The target was a bacterial C_GCAxxG_C_C family protein.

Target sequence: MQNPKIQAAFKKAFTLYEGKETPHRSCGICLAETFNLETKPYQSLRKGGITGEGQCGAIKAGELVLGEIFGDPSPTGKVTQKLQKAILRFNELYKQELDFGNSESIICNSLTGQFAEFHSTERHSFCTNLASGVAKIIAQILDEFGEDFEIKPIK

Starting nanobody, numbered sequentially along the chain: QVQLVESGGGVVQTGDSLMLSCTVSGHDLKYYSAGWFRQTPRKQREFVAAIRNYDGKTIYGNSVKGRFTVSRDNAKNMVYLRMNSLKPEDTAVYFCAVHFGGLKHPGDPEYYDYWGQGTQVTVSS

This is the structural model for those sequences.
């Protein structure tokens, strides 16, 4: 691990999701807070888009974080080259690096359904690791792109 | 910075048991899945065993399955390899390694982020 900010992103997301040292943050919220973004828009990503039928909220939040950082601020702007490259890299890295356990998909119900109980320690630990892995991948992409970023302390 | 230091290596006889330890410092072990690899002078690194961070699932290389046991103690920041029924073919330098996250590719040395310096195990006939 060459950039200490990448490790810091993993550890911050881990602490936020785990909920032992600070109150628990749900997957999408965890990602937004890790990268110092407003968390309210990420509320709908909880539990796979609330219903469990959507993608893992952490993975979807990773896309939104990249959009926030690399997207054109104008609503009539075009897809920026950096955003396009960042999204392609993100798709490659999360498929290559993330441990989905026994799930063959990133749909929340599939990922969490491999555990007997949603409110189990096992599912919580799995999702803690998954959210942290997404944060690590986002930080890795920012580093590869030469983007300056900060991992601020948890409030 | 994460540092890994292996210990417990030495010279033993065929059929003996030996326990290797890996001390992880600088970061909390709970973030990491851990693996053990071994290398002889004439062969590539061989995957020995790994243990996943979030549930403790273990995976073993075919040549050691049933004889070796990997375990971890997060409170002590330690990873262990208990080696039973040792054979001359187990003679190697044993390395501890860790990966930030789960165990997607436990047998791939490039998957692991940090490595120890290794400890020699020699099994005499």
């Amino acid at each position: 691990m060459q950039n200490p900010k990448i490790q810091a992103a993993f550890k911050k997301a881990f602490t936020l999701y785990e909920g032992k040292e600070t109150p628990h943050r749900s997957c999408g919220i965890c990602l937004a807070e890790t990268f110092n973004l407003e968390t309210k828009p990420y509320q709908s990503l909880r539990k796979g888009g609330i219903t469990g039928e959507g993608q893992c909220g952490a993975i979807k939040a990773g896309e939104l974080v990249l959009g926030e950082i690399f997207g054109d601020p104008s609503p009539t702007g075009k897809v920026t080259q950096k955003l396009q490259k960042a999204i392609l890299r993100f798709n490659e890295l999360y498929k290559q690096e993330l441990d989905f356990g026994n799930s063959e998909s990133i749909i929340c119900n599939s990922l969490t359904g491999q555990f007997a109980e949603f409110h189990s320690t096992e599912r919580h630990s799995f999702c803690t690791n998954l959210a942290s892995g997404v944060a690590k991948i986002i930080a890795q992409i920012l580093d590869e792109f030469g983007e300056d970023f900060e991992i601020k302390p948890i409030k | 910075q994460v540092q890994l230091v292996e210990s417990g290596g030495g010279v033993v006889q065929t059929g003996d048991s030996l326990m290797l330890s890996c001390t992880v410092s600088g970061h909390d072990l709970k973030y990491y899945s851990a693996g053990w690899f071994r290398q002889t002078p004439r062969k590539q690194r061989e995957f020995v065993a790994a243990i996943r961070n979030y549930d403790g699932k273990t995976i073993y290389g075919n040549s050691v399955k049933g004889r070796f046991t990997v375990s971890r103690d997060n409170a002590k920041n330690m990873v262990y390899l208990r080696m039973n029924s040792l054979k001359p073919e187990d003679t190697a330098v044993y390395f501890c390694a860790v990966h930030f996250g789960g165990l997607k590719h436990p047998g791939d040395p490039e998957y692991y982020d940090y490595w120890g310096q290794g400890t020699q195990v020699t099994v005499s006939s």

All structures and binding effects described here come from computation rather than from experiment.

## Mutant 1: Lys104Arg

The change Lys104Arg, in CDR3, ranked worse than the starting design, which remained the parent sequence. Lysine had rested against target Gln96, Glu97 and Leu98. Arginine lay against target Glu97, Leu98 and Phe100 and hydrogen-bonded to the backbone of Lys95 and Leu98. Elsewhere, binder Tyr111 gained a hydrogen bond to the target's Glu97 backbone, while binder Phe100 lost contact with target Lys11. The extra hydrogen bonds apparently did not compensate for the altered packing.

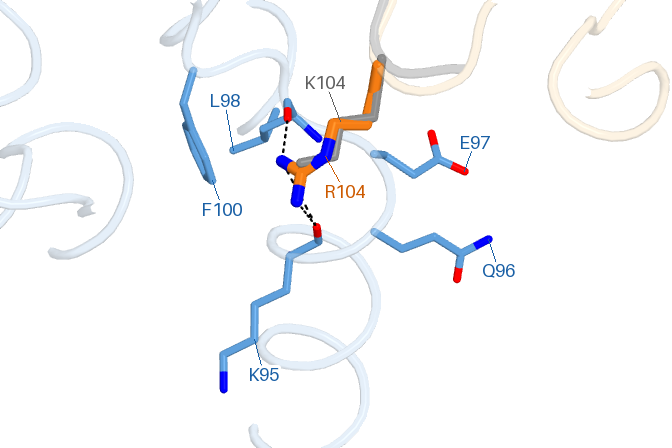
Lys104Arg beside target Lys95, Gln96, Glu97, Leu98 and Phe100, with the old side chain gray, the new one orange and target residues blue. Throughout, dashed lines are the polar contacts of just the one model drawn; the description keeps to bonds found in a majority of the models.

## Mutant 2: Tyr111Phe

Tyr111Phe, also in CDR3, gave a far poorer predicted binder than the parent sequence. The tyrosine had only grazed target Glu97, yet without its hydroxyl the nanobody could not be placed reliably on the target. So light a contact does not explain the result, although the hydroxyl may have helped to organize the loop.

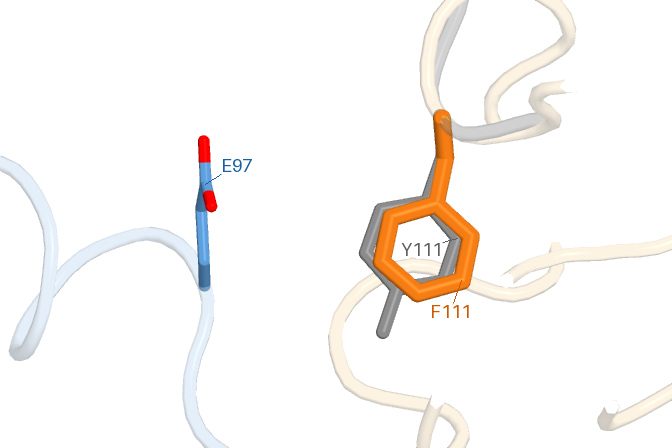
Tyr111Phe near target Glu97.

## Mutant 3: Tyr32Trp

In CDR1, Tyr32Trp was predicted to be severely damaging. Tyr32 had made no lasting contact with the target, and the mutant had no convincing binding mode. One possibility is that the larger indole ring crowded neighboring binder residues and displaced those that did reach the target.

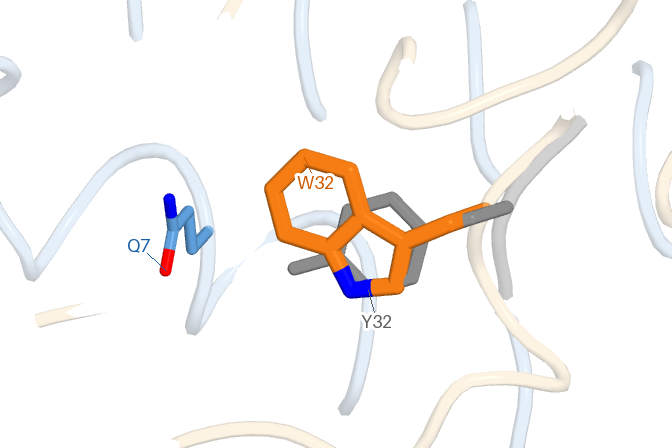
Tyr32Trp near target Gln7.

## Mutant 4: Tyr31Glu

With Tyr31Glu in CDR1, the modelled interaction got weaker. The tyrosine ring had covered Phe10, Lys11 and Phe14 on a target helix. Glutamate formed a salt bridge with Lys11 and still touched Phe14, but no longer packed against Phe10. Binder Tyr54 also lost its contacts with target Asp99 and Asn129 and picked up one with Phe115. An exposed ion pair was probably a poor exchange for an aromatic ring on this largely nonpolar patch.

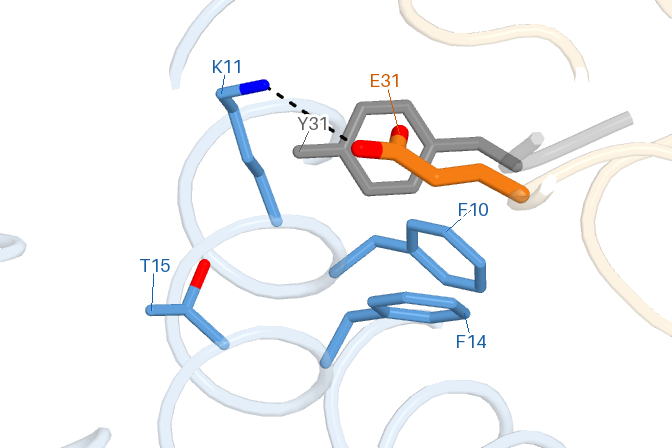
Tyr31Glu with target Phe10, Lys11, Phe14 and Thr15.

## Mutant 5: Leu103Pro

The CDR3 mutant Leu103Pro ranked far worse than the parent sequence. Leu103 had hydrogen-bonded to target Asp99 through its main chain, whereas the proline mutant yielded no dependable complex. Proline lacks an amide hydrogen and restricts backbone angles, and either property could have disrupted that bond.

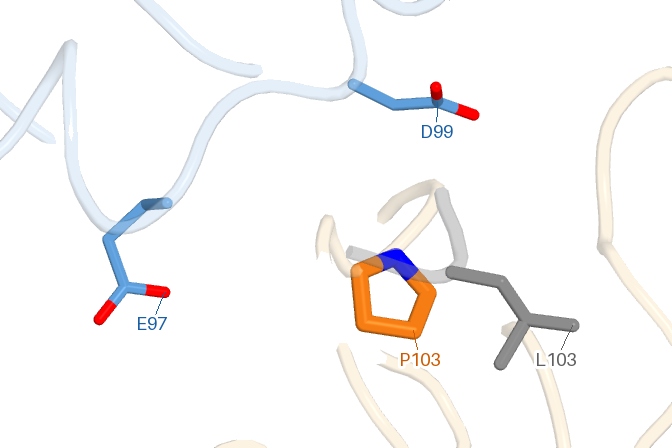
Leu103Pro with target Glu97 and Asp99.

## Mutant 6: Asn53Ser

Asn53Ser, in CDR2, produced a poorer predicted binder. Both asparagine and serine hydrogen-bonded to target Asn129. The mutant even added hydrogen bonds from binder Tyr111 and Tyr114 to the backbone of target Glu97 and Met1, respectively. The contacts therefore do not account for the decline, though the longer amide side chain may have met Asn129 with better geometry.

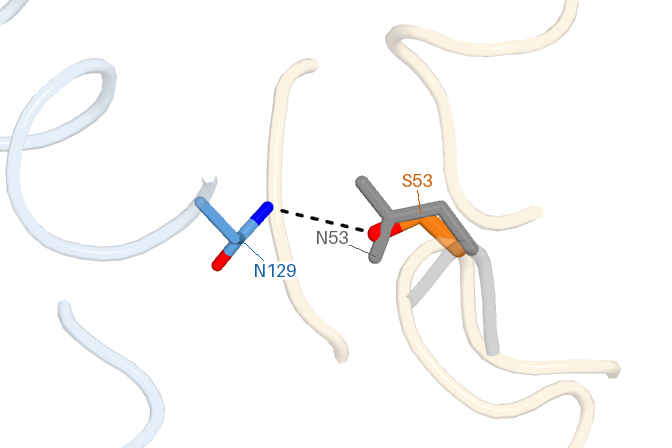
Asn53Ser beside target Asn129.

## Mutant 7: His99Ile

The CDR3 change His99Ile was predicted to be highly damaging. Histidine had made only glancing contact with target Lys136, but with isoleucine the position of the nanobody became uncertain. A nonpolar, beta-branched residue may have been unsuitable near the charged target residues Glu97 and Lys136, or may have distorted the loop.

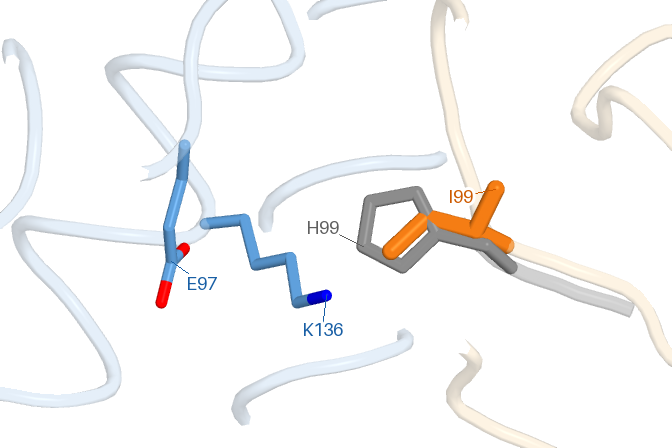
His99Ile near target Glu97 and Lys136.

## Mutant 8: Phe100Pro

Phe100Pro, at the next CDR3 position, ranked far below the parent sequence. The binder's phenylalanine had packed against target Gln7, Phe10, Lys11 and Lys136, and its backbone had hydrogen-bonded to Lys136. No trustworthy complex emerged with proline. The change both removed a broad aromatic surface and constrained the main chain, so this mutant alone could not separate the two effects.

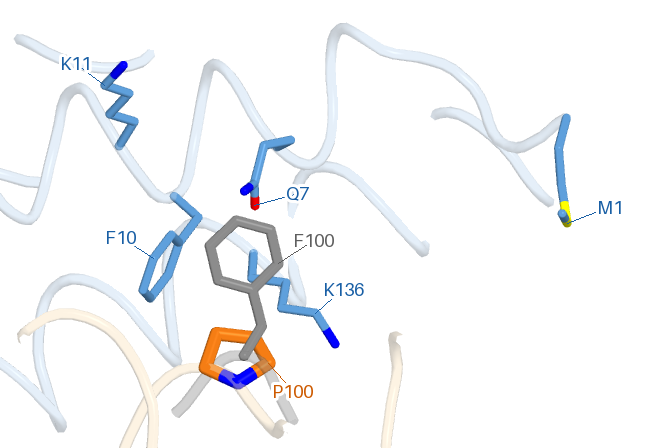
Binder Phe100Pro with target Met1, Gln7, Phe10, Lys11 and Lys136.

## Mutant 9: Arg52Tyr

The CDR2 change Arg52Tyr gave a much poorer predicted binder. Arginine had formed a salt bridge with Asp99 in a target loop, and the tyrosine mutant did not settle into a clear binding mode. Tyrosine can donate a hydrogen bond but carries no positive charge, which suggests that the ion pair mattered.

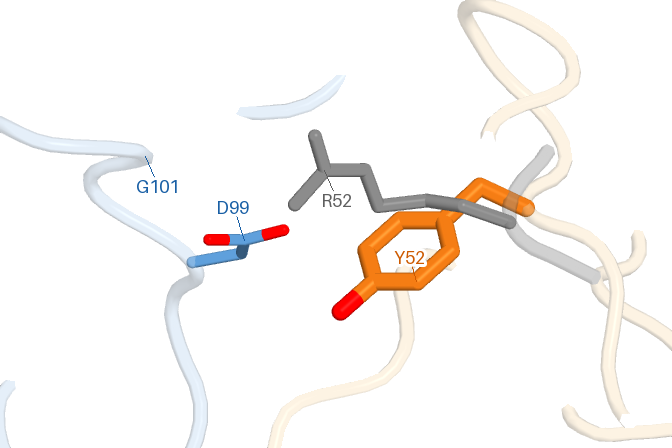
Arg52Tyr with target Asp99 and Gly101.

## Mutant 10: Arg52Glu

Arg52Glu ranked far worse than the parent sequence. It put a carboxylate in place of the cation that had paired with target Asp99, and no reliable complex was obtained. Repulsion may have contributed, but since neutral tyrosine also fared badly, loss of the salt bridge was the simplest explanation for both mutants.

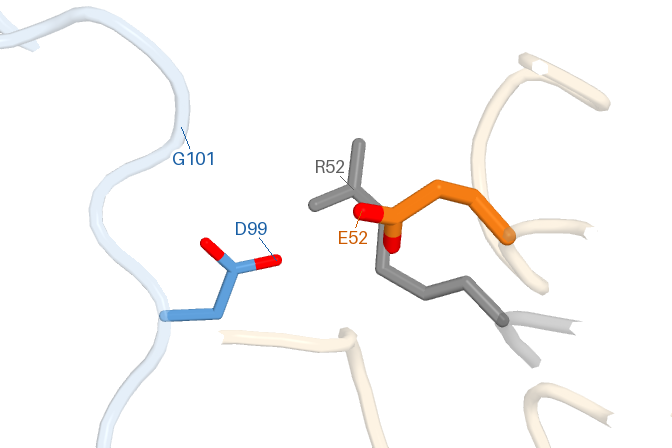
Arg52Glu with target Asp99 and Gly101.

## Mutant 11: Leu103Gly

Back in CDR3, Leu103Gly was predicted to be very damaging. Glycine could in principle have kept leucine's main-chain hydrogen bond to target Asp99, yet the mutant had no well-defined placement on the target. Taken with the proline result, this suggested that leucine helped to hold the loop in shape, with glycine too flexible and proline too restrictive.

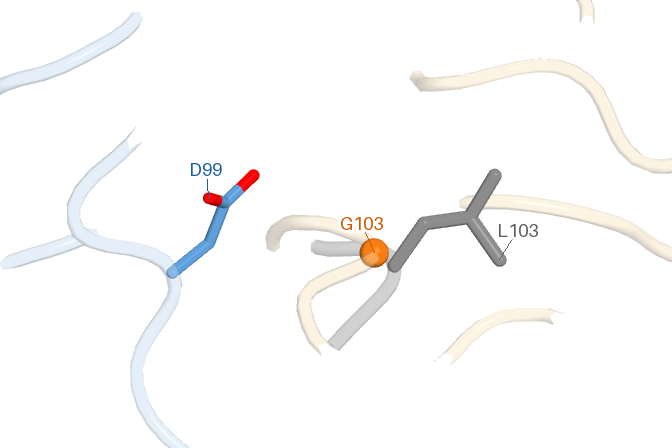
Leu103Gly beside target Asp99.

## Mutant 12: Tyr32Phe

The CDR1 mutant Tyr32Phe ranked far better and became the parent sequence. Neither tyrosine nor phenylalanine touched the target consistently, and elsewhere binder Phe100 lost its contact with target Lys11, so the contacts do not explain the gain. Since tryptophan had fared badly here, a compact ring without a polar group may have fitted best within the nanobody and supported the binding loops indirectly.

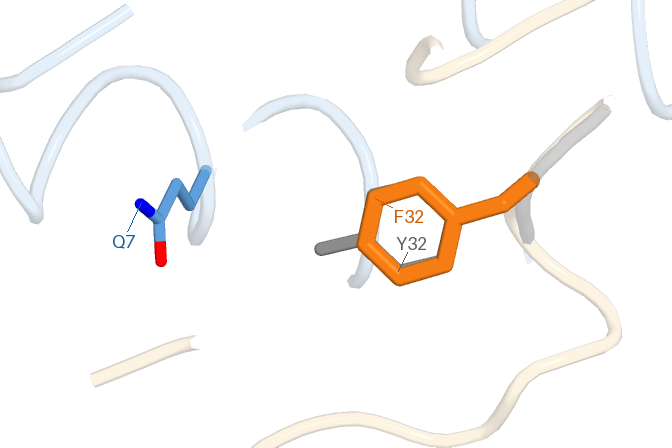
Tyr32Phe near target Gln7.

## Mutant 13: His99Arg

With His99Arg added in CDR3, the modelled interaction got stronger, and this double mutant became the parent sequence. Histidine had merely brushed target Lys136. Arginine brought a positive charge close to that lysine, which would ordinarily be unfavorable. However, binder Tyr111 now packed against target Glu97, and binder Lys104 traded its contact with target Gln96 for a hydrogen bond to the Lys95 backbone. The benefit may have come from this adjustment of CDR3, which a long polar side chain could permit where isoleucine did not.

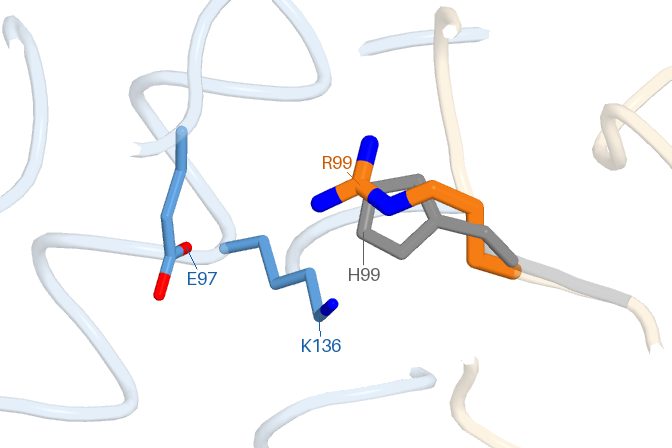
His99Arg near target Glu97 and Lys136.

## Mutant 14: Tyr54Arg

In CDR2, Tyr54Arg made a far poorer predicted binder than the new parent sequence. Tyrosine had hydrogen-bonded to target Asp99 while lying against that residue and against Ser125, Phe126 and Asn129 on a helix. The arginine mutant could not be positioned with any certainty. Although arginine might have paired with Asp99, its flexible chain probably could not replace the flat ring, and binder Arg52 already supplied a positive charge there.

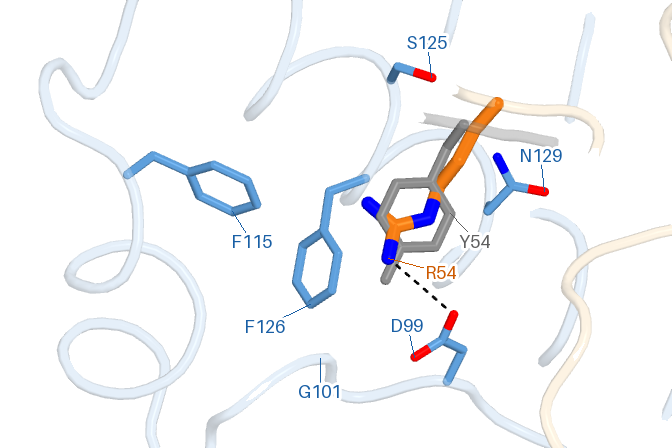
Tyr54Arg with target Asp99, Gly101, Phe115, Ser125, Phe126 and Asn129.

## Mutant 15: Gly101Ser

The CDR3 change Gly101Ser ranked far worse than the parent sequence. Glycine had only skimmed target Phe10 and Asn129. Serine packed against both and hydrogen-bonded to the side chain and backbone of Asn129. Binder Arg99 gained a salt bridge and a hydrogen bond with target Glu97, and binder Lys104 exchanged packing on target Leu98 for a bond to its backbone. Meanwhile, binder Tyr111 no longer packed against target Glu97, and the salt bridge from binder Asp113 to target Lys136 was lost. Even a small side chain seemed to force an unfavorable rearrangement of the loop.

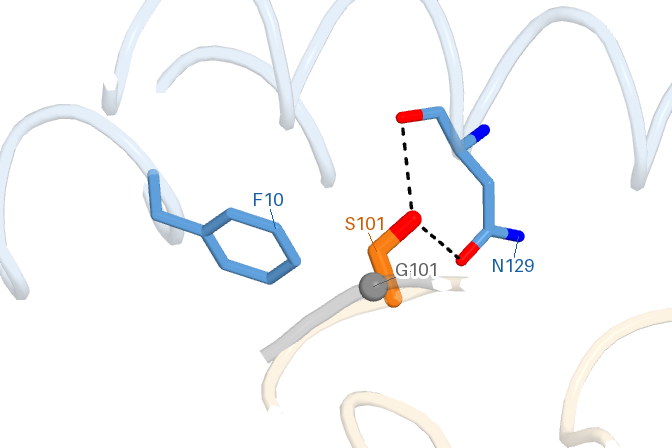
Binder Gly101Ser with target Phe10 and Asn129.

## Mutant 16: Tyr54Phe

The modelled interaction got weaker with Tyr54Phe in CDR2. Phenylalanine preserved the packing against target Asp99, Ser125, Phe126 and Asn129 but could not make the hydrogen bond to Asp99. Binder Lys104 also lost contact with target Glu97. The penalty was smaller than with arginine, suggesting that the ring provided the basic fit and the hydroxyl added to it.

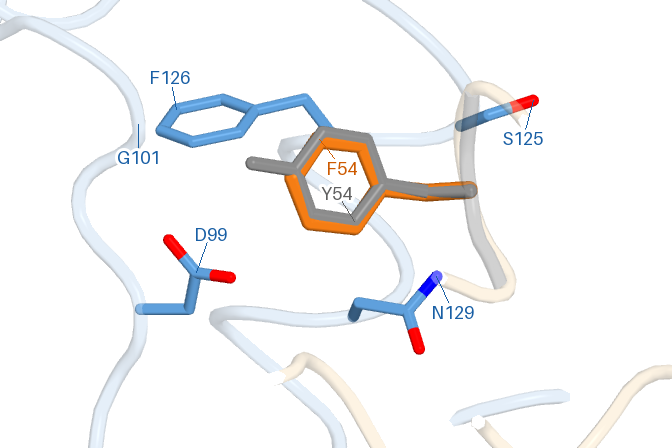
Tyr54Phe with target Asp99, Gly101, Ser125, Phe126 and Asn129.

## Mutant 17: Phe100Gly

Phe100Gly, in CDR3, was predicted to be severely damaging. In the parent sequence, the ring lay against target Gln7, Phe10 and Lys136, and without it no credible complex was found. Glycine and proline affect the backbone in opposite ways, so their similar outcomes pointed to the missing aromatic side chain as the likely common cause.

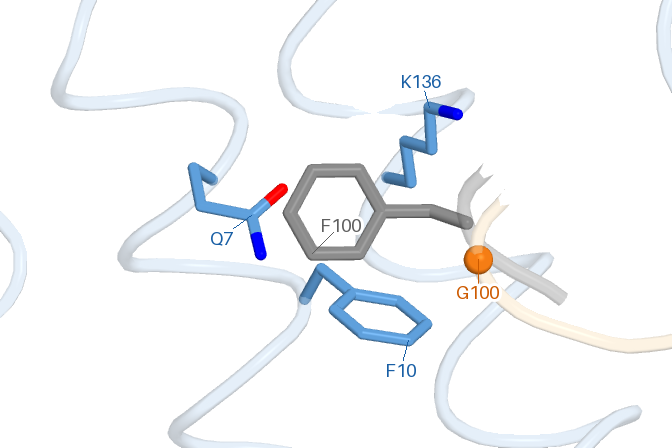
Binder Phe100Gly with target Gln7, Phe10 and Lys136.

## Mutant 18: Gly101Tyr

The CDR3 mutant Gly101Tyr ranked much worse than the parent sequence. Where glycine had lightly touched target Phe10 and Asn129, tyrosine packed against both, reached Leu98, Asp99, Leu130 and Gly133, and hydrogen-bonded to the Asp99 backbone. Binder Lys104 shifted, losing its packing on target Glu97 and Leu98 while gaining contact with Gln96 and a bond to the Leu98 backbone. Binder Tyr54 lost contact with target Ser125. As with serine, the added contacts did not help, perhaps because this position needed glycine's small size or unusual backbone angles.

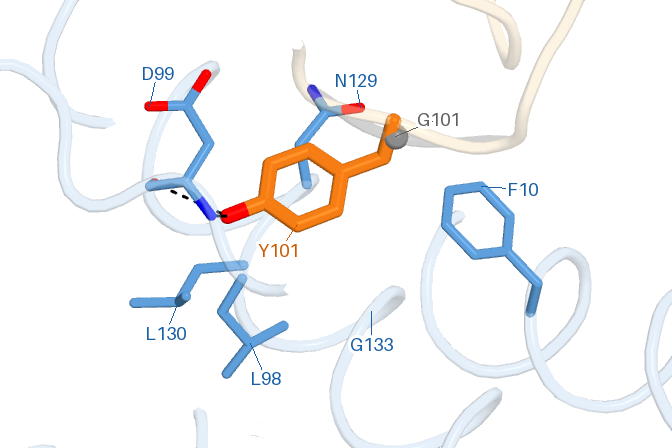
Binder Gly101Tyr with target Phe10, Leu98, Asp99, Asn129, Leu130 and Gly133.

## The final design

The best design carried Tyr32Phe and His99Arg. It ranked far better than the starting nanobody, and its interface was predicted with confidence.

Final sequence: QVQLVESGGGVVQTGDSLMLSCTVSGHDLKYFSAGWFRQTPRKQREFVAAIRNYDGKTIYGNSVKGRFTVSRDNAKNMVYLRMNSLKPEDTAVYFCAVRFGGLKHPGDPEYYDYWGQGTQVTVSS

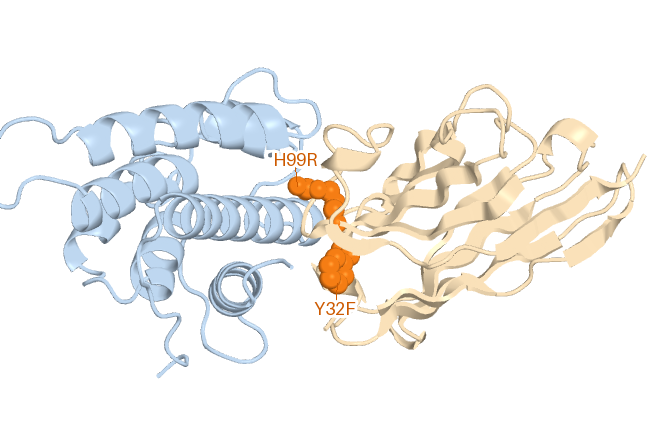
The final complex, with the target pale blue, the binder pale orange and the side chains that differ from the start shown as orange spheres.

## What this target wants from a binder

The predictions favored aromatic side chains against the target's helices. Binder Tyr31 covered target Phe10, Lys11 and Phe14, and binder Phe100 lay against Gln7, Phe10 and Lys136. Binder Tyr54 packed against target Ser125, Phe126 and Asn129, with its hydroxyl bonded to Asp99. That aspartate appeared to be a polar anchor, also engaging the positive charge of binder Arg52 and the backbone of Leu103.

Nearby, asparagine was preferred to serine at binder position 53, facing target Asn129, and lysine to arginine at 104, along target Lys95 to Leu98. Tyrosine was preferred to phenylalanine at 111, where in the final model it hydrogen-bonded to the target's Glu97 backbone. Salt bridges from binder Lys30 to target Glu18 and from binder Asp113 to target Lys136 were also present, though neither was tested directly.

Residues with little direct contact mattered too. The predictions favored phenylalanine at binder position 32, arginine at 99, glycine at 101 and leucine at 103, probably for their effects on loop shape. They argued against removing the contacting aromatic rings or the charge at 52, and against tryptophan at 32, isoleucine at 99, a side chain at 101, and proline or glycine at 100 or 103. Additional contacts alone did not make a better predicted binder.